Lecture notes on a three-helix minibinder and an SH2 domain-containing protein

The target is an SH2 domain-containing protein from Euteleosteomorpha, possibly a single domain of it, with this sequence: MPNQQPWYHSNITRSKAEDLLSKAARDGSFLIRDSESIQGAYALCVLYQKCVYTYRILPSEHMKLSVQASEGVPIRFFSVLPELVDAYYNPNMGLVTHLQYSVQR
The binder is an 83-residue minibinder, and its starting sequence was: QVLRKLFAKFRREFREFLKEFERQGSENGREEFKRLLAKQRREFRREARRHGGHSEADEDEFDDMLSRFQNAFAYRLKQRQQQ

Folding the sequences together gives this model.
Amino acid sequence: MPNQQPWYHSNITRSKAEDLLSKAARDGSFLIRDSESIQGAYALCVLYQKCVYTYRILPSEHMKLSVQASEGVPIRFFSVLPELVDAYYNPNMGLVTHLQYSVQR
Amino acid sequence: QVLRKLFAKFRREFREFLKEFERQGSENGREEFKRLLAKQRREFRREARRHGGHSEADEDEFDDMLSRFQNAFAYRLKQRQQQ
């Protein structure tokens, strides 16, 4: 259950997530929240240059998770959110910036 | 339906913005993009006022579309800065 991870914020809105990230104010600040519209999906929210970038994390038919890829970025699959987060701490994974500072509940 | 046409218009505007950004290599691309998004948000809200509001699903679809625009532009901007 992602509820045990400090970067996971259940039941917050996009607006609340943006407020939390703006207050954190450091590039690479991030959190994950539930998708408001897609069952089994999440949203990865990353602060960069005072803007919040949001990437859907989508379930696949094989019970895997992937970040909705930008053009030209290879799609990678993960079994659970902590595995995904650990991978995206690395630079050059296709996000506007790599994950650096978790914004805790 | 009306929102389908509006979202198609927003996608066309973003495609044209990207074409112009790629052509010019604009130093002001970030500001031009912010203005585009602000314009589209205003139009979306205006359409809601005309029709008594938008459903939660419509709001989420709009937010997702703008997030995809932001992600695509940020990727193109970062690629250009590395040249």
Every structure and every binding outcome in these notes was computed by a structure prediction model, and none was measured.

The first candidate was built on the starting design, which served as the parent, and it carried two edits on helix 3 of the binder, D63Q/A74Y. Under D63Q/A74Y, the affinity of this binder was predicted to move sharply downward, so the parent stayed as it was. In the parent, the binder's Asp63 packed against the target's Arg14 and formed a salt bridge with it, while Ala74 rested on the target's Tyr53 and Val96. With both edits in place, the model no longer settled on a binding pose it trusted. Glutamine has no charge to pair with Arg14, and tyrosine is far bulkier than alanine, so either edit could have done the harm; the pair can't be separated here.

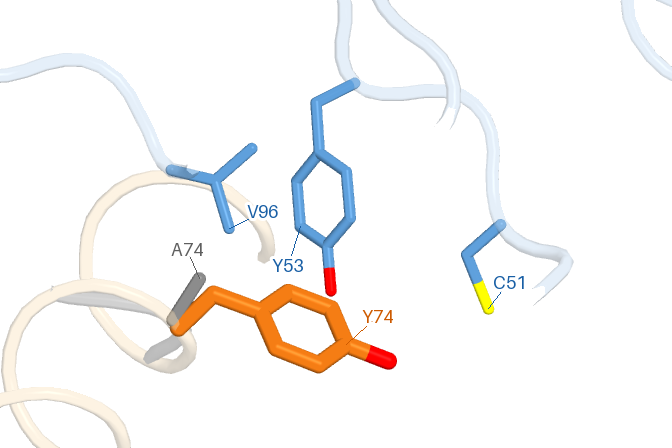
Close-up of A74Y laid onto the parent's pose, with the old side chain in gray, the new one in orange and the target's Cys51, Tyr53 and Val96 in blue. Throughout, dashed lines are the polar contacts of just the one model drawn; a bond that most other predictions lack is treated as absent in the text.

The next candidate had a single edit, Y75D, also on helix 3. I'd call Y75D a predicted loser for binding the target, by a plain margin, and it was not kept. Tyr75 of the binder had packed on Val73 of the target. After the edit, the pose could not be placed with confidence. A likely reason is that aspartate, small and charged, offers little to a nonpolar valine, whereas the tyrosine ring can cover it.

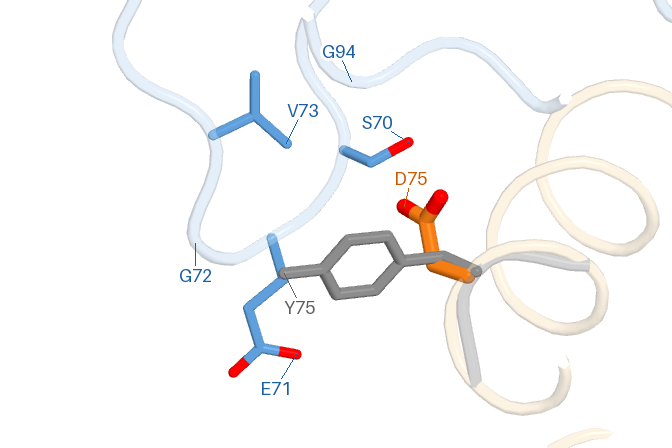
Close-up of Y75D laid onto the parent's pose, with the target's Ser70, Glu71, Gly72, Val73 and Gly94.

Next came R68L, again a single edit on helix 3. Modeling suggested that, upon R68L, the binder gained a large amount of affinity for the target, and the edited design became the new parent. Arg68 of the binder had sat close to Arg56 of the target, two positive charges facing each other. Leu68 packed on the target's Gln68 instead, and both Asp60 and Asp64 of the binder now formed salt bridges with the target's Arg14. The gain probably came from removing the repulsion between the two arginines.

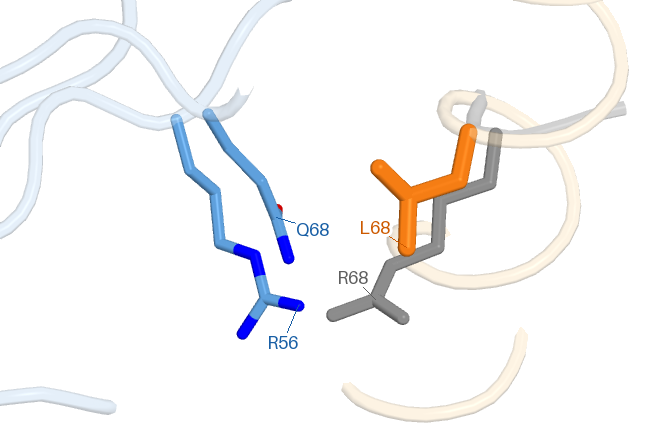
Close-up of R68L, with the target's Arg56 and Gln68.

The candidate that followed added A57R/D60A to the design with Leu68. Engineered into the parent, the A57R/D60A pair was predicted to tighten binding to the target, and both edits were carried forward. Asp60 had held a salt bridge with the target's Arg14 and had hydrogen-bonded to and packed on Ser37. Ala60 gave up the polar contacts and packed on Glu36 and Ser37, while the binder's Asp64 picked up a hydrogen bond to Ser37. Position 57 had no steady contact with the target before or after. On paper this looks like a loss of contacts, so the list doesn't fully explain the gain. One plausible reason is that a negative charge was taken away from the neighborhood of the acidic Glu36, but the share of each edit is unknown.

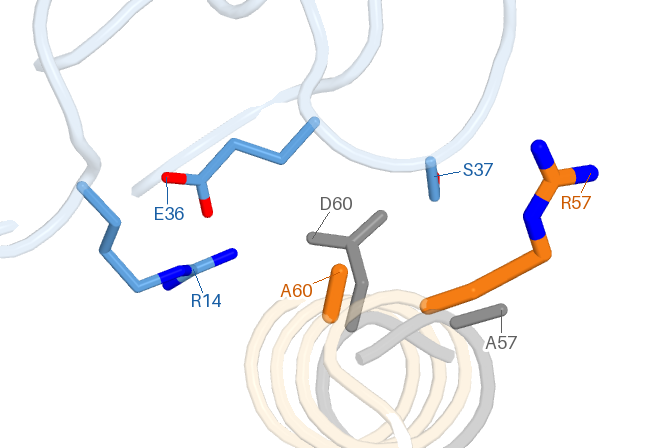
Close-up of A57R/D60A, with the target's Arg14, Glu36 and Ser37.

A72S/A74E was the next pair, with both edits on helix 3. In the event of A72S/A74E, affinity for the target would probably stay about where it was, so the parent did not change. Position 72 only grazed the target's Ser70, as alanine and as serine alike. Ala74 had packed on Tyr53 and Val96; Glu74 kept Tyr53 and let go of Val96. Perhaps the contact with Tyr53 was enough to hold the level, though two small opposing effects can't be ruled out.

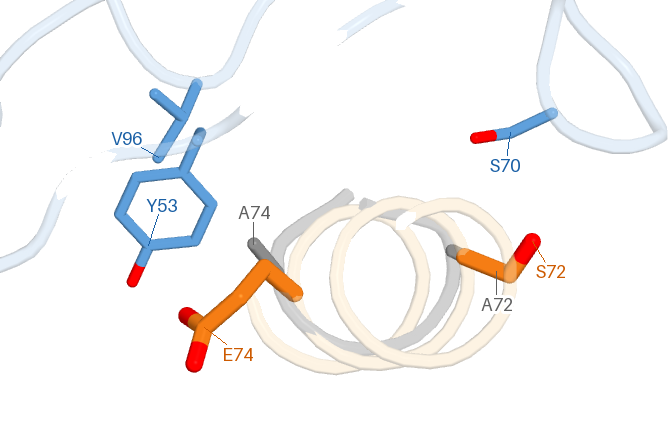
Close-up of A72S/A74E, with the target's Tyr53, Ser70 and Val96.

The next candidate paired E61L/N71F on helix 3. Under E61L/N71F, the affinity of this binder was predicted to move far downward, and the parent was retained. Glu61 had made only slight contact with the target's Ser37. Asn71 had done more: its side chain hydrogen-bonded to the backbone of the target's Thr54, and it packed on Tyr55. The model found no reliable pose for the double edit. Phenylalanine's side chain can't form that hydrogen bond, which may be the larger part of the problem, but the two edits were never tried apart.

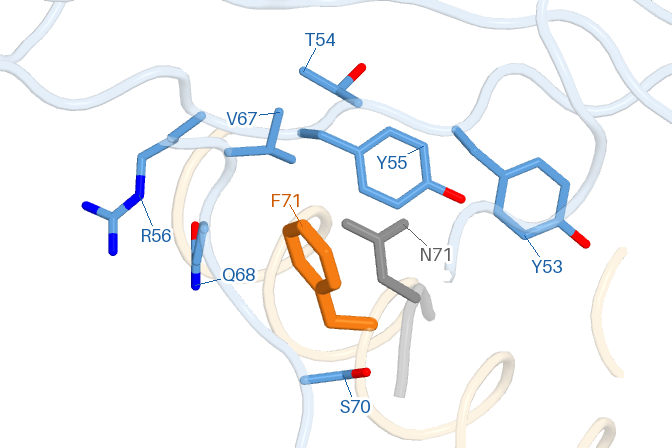
Close-up of N71F, with the target's Tyr53, Thr54, Tyr55, Arg56, Val67, Gln68 and Ser70.

D64A was tried alone on helix 3. I'd call D64A a heavy loser for binding the target, as far as the prediction goes, and it was dropped. Asp64 had formed salt bridges with two target arginines, Arg14 and Arg56, along with a hydrogen bond to Ser37. Ala64 kept only a faint touch on Arg56. Nearby contacts went too: Ala60 left Glu36, Asp63 left Arg14 and Ser67 left Thr54. The simplest reading is that an uncharged side chain cannot pair with the two arginines.

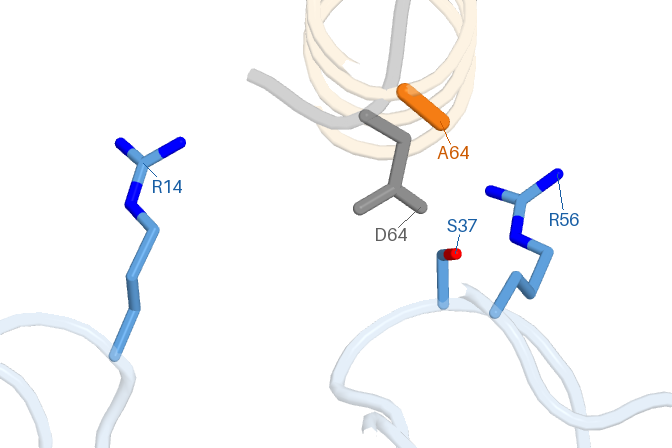
Close-up of D64A, with the target's Arg14, Ser37 and Arg56.

The next candidate changed two helix 3 positions at once, A60K/D63L. Modeling suggested that, upon A60K/D63L, the binder lost affinity for the target, a plain loss, and neither edit was kept. Lys60 still packed on the target's Glu36 but no longer on Ser37. Leu63 still packed on Arg14 but without the salt bridge that Asp63 had made, and the binder's Ser67 lost its packing on Thr54. Leucine has no charge to offer an arginine, which fits the loss, though the lysine may have contributed.

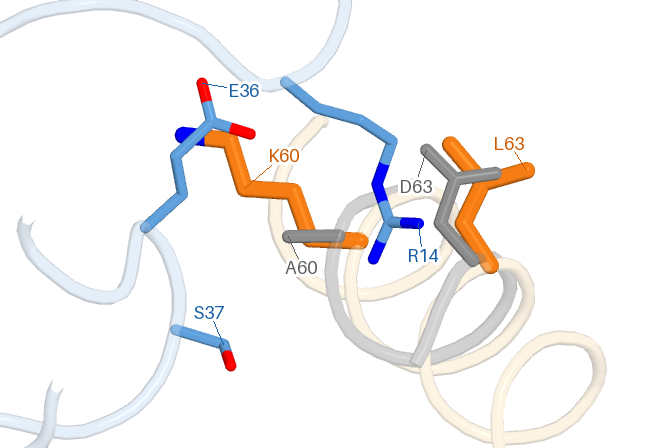
Close-up of A60K/D63L, with the target's Arg14, Glu36 and Ser37.

E61D/M65Q came next, also on helix 3. Engineered into the parent, the E61D/M65Q pair was predicted to tighten binding to the target, and the design with both edits became the new parent. Glu61 had only grazed the target's Ser37, whereas Asp61 formed a salt bridge with Arg56. Position 65 had no steady target contact in either form, and the binder's Gln70 stopped packing on Tyr53. The new charge pairing is the likely source of the gain, but any part played by Gln65 remains unknown.

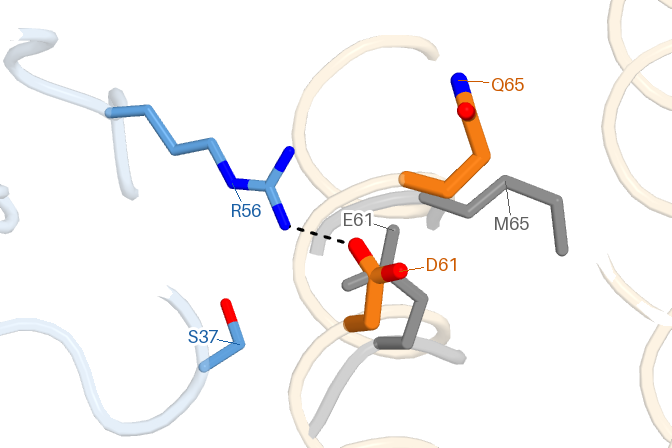
Close-up of E61D/M65Q, with the target's Ser37 and Arg56.

The following candidate joined an edit on helix 2 to one on helix 3, R41M/D63A. In the event of R41M/D63A, affinity for the target would probably decrease by a wide margin, so the parent held. Position 41 did not steadily touch the target before or after. Ala63 still packed on the target's Arg14, as Asp63 had, but contacts around it rearranged. Arg57, which in the parent hydrogen-bonded to the backbone of Ser37 and packed on that residue, now bonded to the backbone of Glu36 instead. Ala60 moved from Glu36 to Arg14, and Asp64 gained a salt bridge with Arg33. Losing a negative charge beside Arg14 is a reasonable explanation, with the effect of R41M left open.

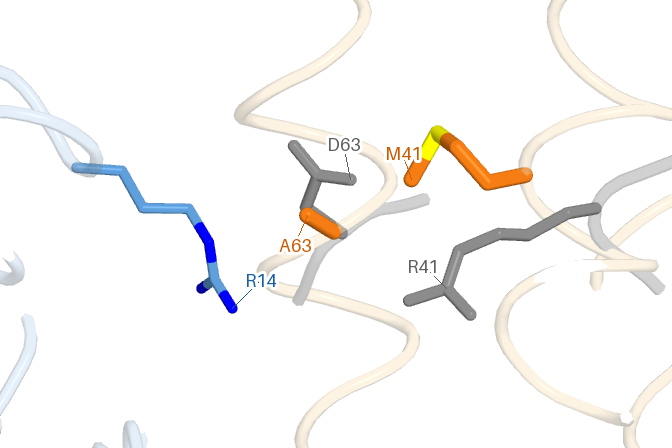
Close-up of R41M/D63A, with the target's Arg14.

R30H was a single edit on helix 2, away from the interface. Under R30H, the affinity of this binder was predicted to move downward, and the arginine stayed. Neither side chain had a steady contact with the target. Elsewhere, the salt bridge between the binder's Asp61 and the target's Arg56 disappeared, Asp63 came close to the like-charged Glu36, and Gln70 packed on Tyr53. The lost salt bridge fits the drop, but the contacts don't show how an edit at position 30 brought it about.

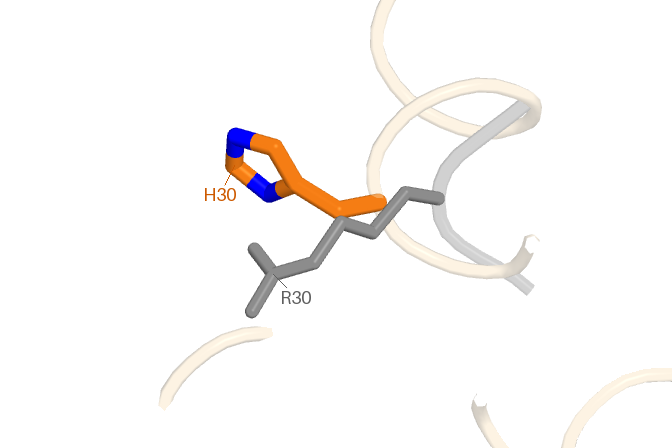
Close-up of R30H, where no target residue lies close enough to be drawn.

R57Q/A74R returned to helix 3. I'd call R57Q/A74R a clear loser for binding the target, with a large predicted drop, and the parent was unchanged. Arg57 had hydrogen-bonded to the backbone of the target's Ser37 and packed on it, and Ala74 had packed on Tyr53. With both edits, no trustworthy pose emerged. Glutamine is shorter than arginine and uncharged, and arginine is much larger than alanine, so either swap may be to blame.

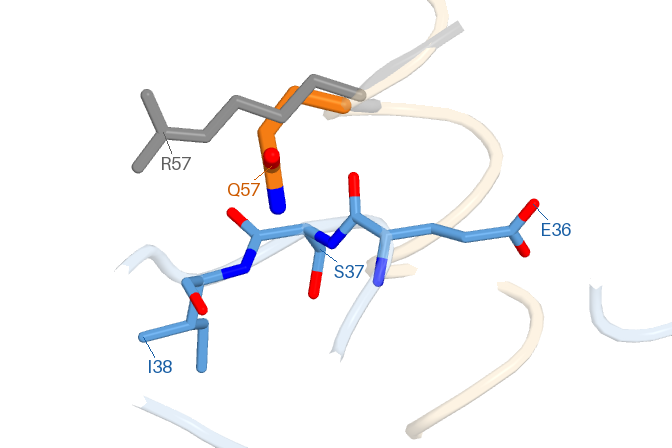
Close-up of R57Q laid onto the parent's pose, with the target's Glu36, Ser37 and Ile38.

S67G was tested by itself on helix 3. Modeling suggested that, upon S67G, the binder lost a great deal of affinity for the target, and Ser67 was kept. The serine had hydrogen-bonded to the target's Arg14 and packed on Thr54. Gly67 hardly reached Thr54, and two other contacts vanished: Arg57 packing on Ser37 and the Asp61 salt bridge with Arg56. Glycine has no side chain with which to replace the serine's hydrogen bond, which probably accounts for much of the loss.

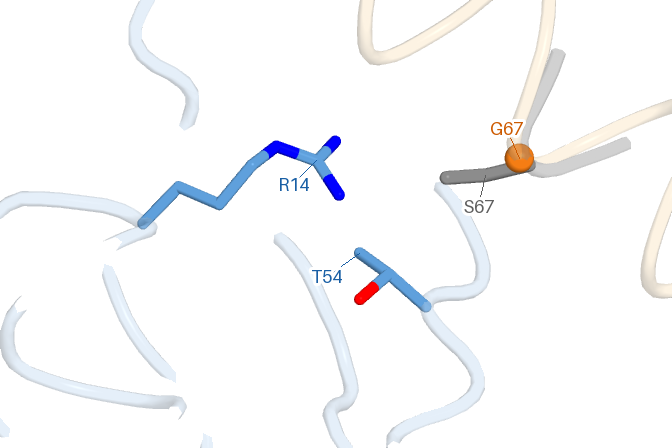
Close-up of S67G, with the target's Arg14 and Thr54.

Another single edit on helix 3 was A72L. Engineered into the parent, the A72L mutation was predicted to loosen binding to the target, and it was set aside. Ala72 had only brushed the target's Ser70, while Leu72 packed on it properly. Even so, Arg57 lost its packing on Ser37. Extra contact did not bring extra predicted affinity here, perhaps because a greasy leucine gains little from a polar serine.

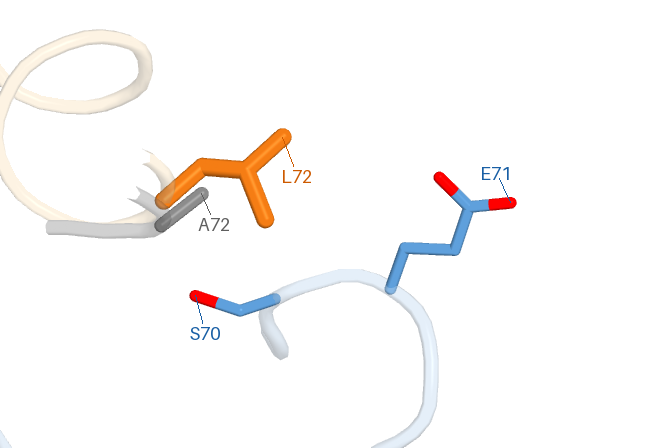
Close-up of A72L, with the target's Ser70 and Glu71.

R30H/K34R put two edits on helix 2. In the event of R30H/K34R, affinity for the target would probably decrease, and neither edit went forward. Neither position touched the target steadily in any form. Three contacts made by helix 3 were lost: the Arg57 hydrogen bond to the backbone of Ser37, the Asp61 salt bridge with Arg56 and the Asp64 salt bridge with Arg14. Asp63 also came near Glu36. Fewer charge pairings agree with weaker predicted binding, but the route from helix 2 is not visible in the contacts.

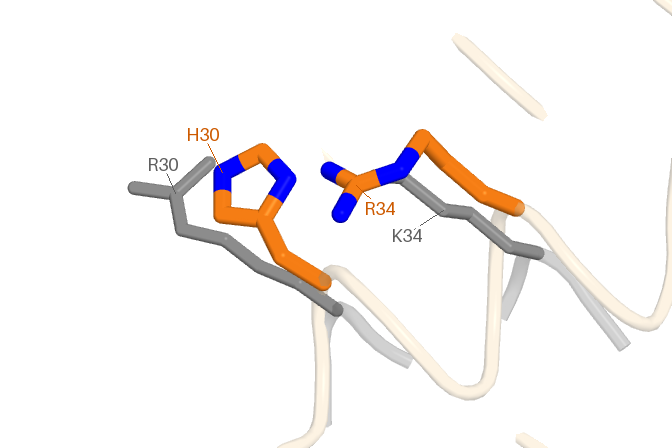
Close-up of R30H/K34R, where no target residue lies close enough to be drawn.

L3I/R30H combined an edit on helix 1 with the familiar one on helix 2. Under L3I/R30H, the affinity of this binder was predicted to move downward, and the parent stood. Neither residue had a steady target contact before or after. The Asp61 salt bridge with Arg56 was lost, as in the other candidates with His30. R30H alone had already given a plain loss, so nothing here needs L3I as an explanation, though its own effect is unknown.

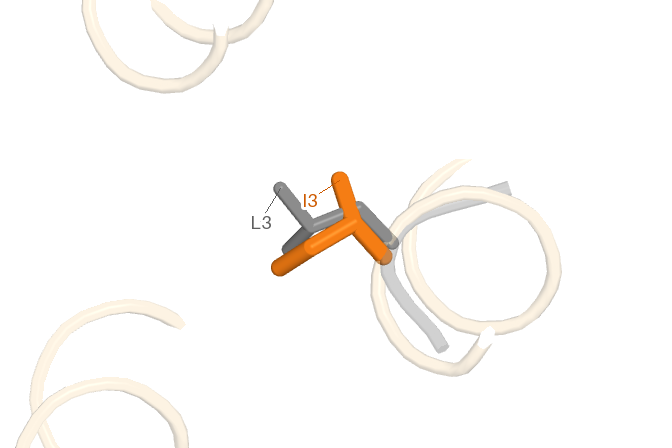
Close-up of L3I, with the old binder laid onto the new pose and no target residue close enough to be drawn.

K78P was a single edit toward the end of helix 3. I'd call K78P a predicted loser for binding the target, by a plain margin, and the lysine remained. The side chain of Lys78 had hydrogen-bonded to the backbone of the target's Val96. Pro78 made no steady contact, the whole pose shifted, Tyr75 lost its packing on Gly94, and Asp63 came close to Glu36. Proline can't supply the lysine's hydrogen bond and is a poor fit within a helix, and both facts are consistent with the result.

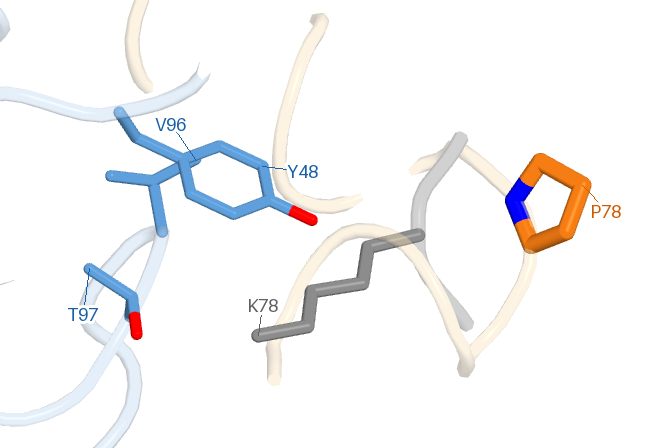
Close-up of K78P, with the target's Tyr48, Val96 and Thr97.

D64Q revisited position 64, again as a single edit. Modeling suggested that, upon D64Q, the binder lost affinity for the target on a large scale, and Asp64 was kept. The aspartate's links to Arg14, Arg56 and Ser37 were the same ones at stake in D64A, and this time the model offered no dependable pose. Glutamine is polar but neutral, so the comparison suggests that the negative charge matters here, not polarity alone.

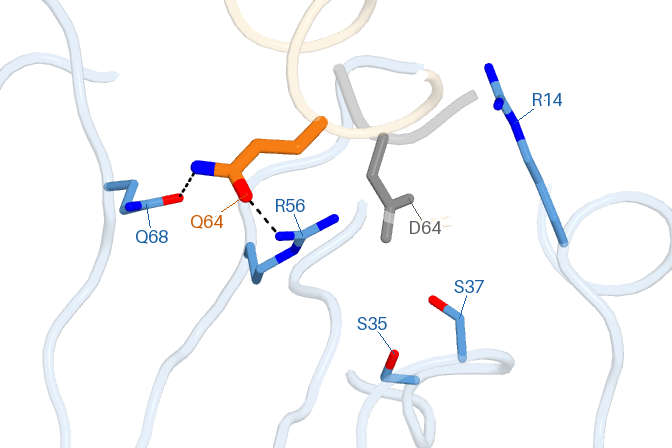
Close-up of D64Q, with the target's Arg14, Ser35, Ser37, Arg56 and Gln68.

R15Y/N71M joined an edit on helix 1 to one on helix 3. Engineered into the parent, the R15Y/N71M pair was predicted to loosen binding to the target severely, and it was rejected. Arg15 had made slight contact with the target's Glu71, while Asn71 had its hydrogen bond to the backbone of Thr54 and its packing on Tyr55. No convincing pose came out of the model. Methionine is nonpolar and a poor replacement for asparagine in that hydrogen bond, but R15Y also removed a positive charge near Glu71, so the blame can't be assigned.

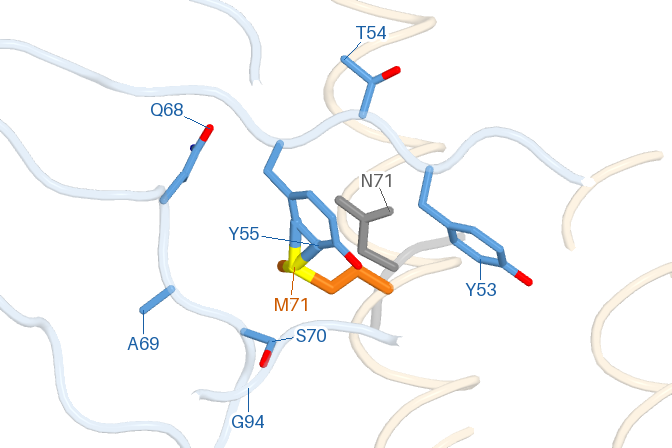
Close-up of R15Y/N71M at position 71, with the target's Tyr53, Thr54, Tyr55, Gln68, Ala69, Ser70 and Gly94.

That left the E61D/M65Q design as the overall best. It carries R68L, A57R/D60A and E61D/M65Q, its interface was modelled with confidence, and it was predicted to bind far better than the starting design.

The final sequence is: QVLRKLFAKFRREFREFLKEFERQGSENGREEFKRLLAKQRREFRREARRHGGHSERDEADFDDQLSLFQNAFAYRLKQRQQQ

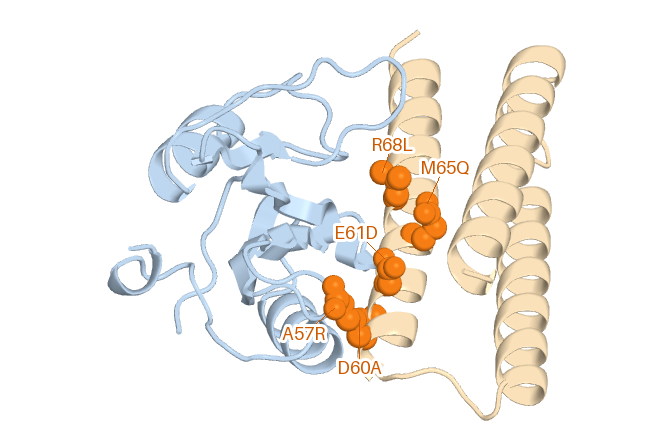
The whole final complex, with the target in pale blue, the binder in pale orange and the side chains that differ from the start as orange spheres.

What does this target want from a binder? The predictions favor a helix that brings negative charge to the target's Arg14 and Arg56. Asp64 is the best-supported position, since both alanine and glutamine, each tried alone, were predicted to cost a great deal. Asp63 beside Arg14 also looks worth keeping, although its three replacements all came with partner edits. Asp61 probably helps through Arg56. Positive charge near Arg56 is best avoided, as R68L showed on its own, and leucine serves well at position 68.

Small polar side chains matter as well. Ser67 suits Arg14 and Thr54, and its loss alone was predicted to be costly. Asn71 seems to suit the Thr54 backbone and Tyr55, with the caution that both nonpolar replacements were tested in pairs. Lys78 is favored for its hydrogen bond to the Val96 backbone, and proline there is not. Tyr75 is favored over aspartate near Val73 and Gly94.

Near Glu36 and Ser37, the predictions lean toward Arg57 and a small, neutral Ala60, but neither was isolated. At position 74, alanine and glutamate appeared equally acceptable beside Tyr53, while tyrosine and arginine appeared only in pairs that failed in the model. At position 72, alanine is favored over leucine. Finally, a residue that never touches the target is not automatically free to change: R30H alone was predicted to weaken binding, for reasons the contacts leave unexplained.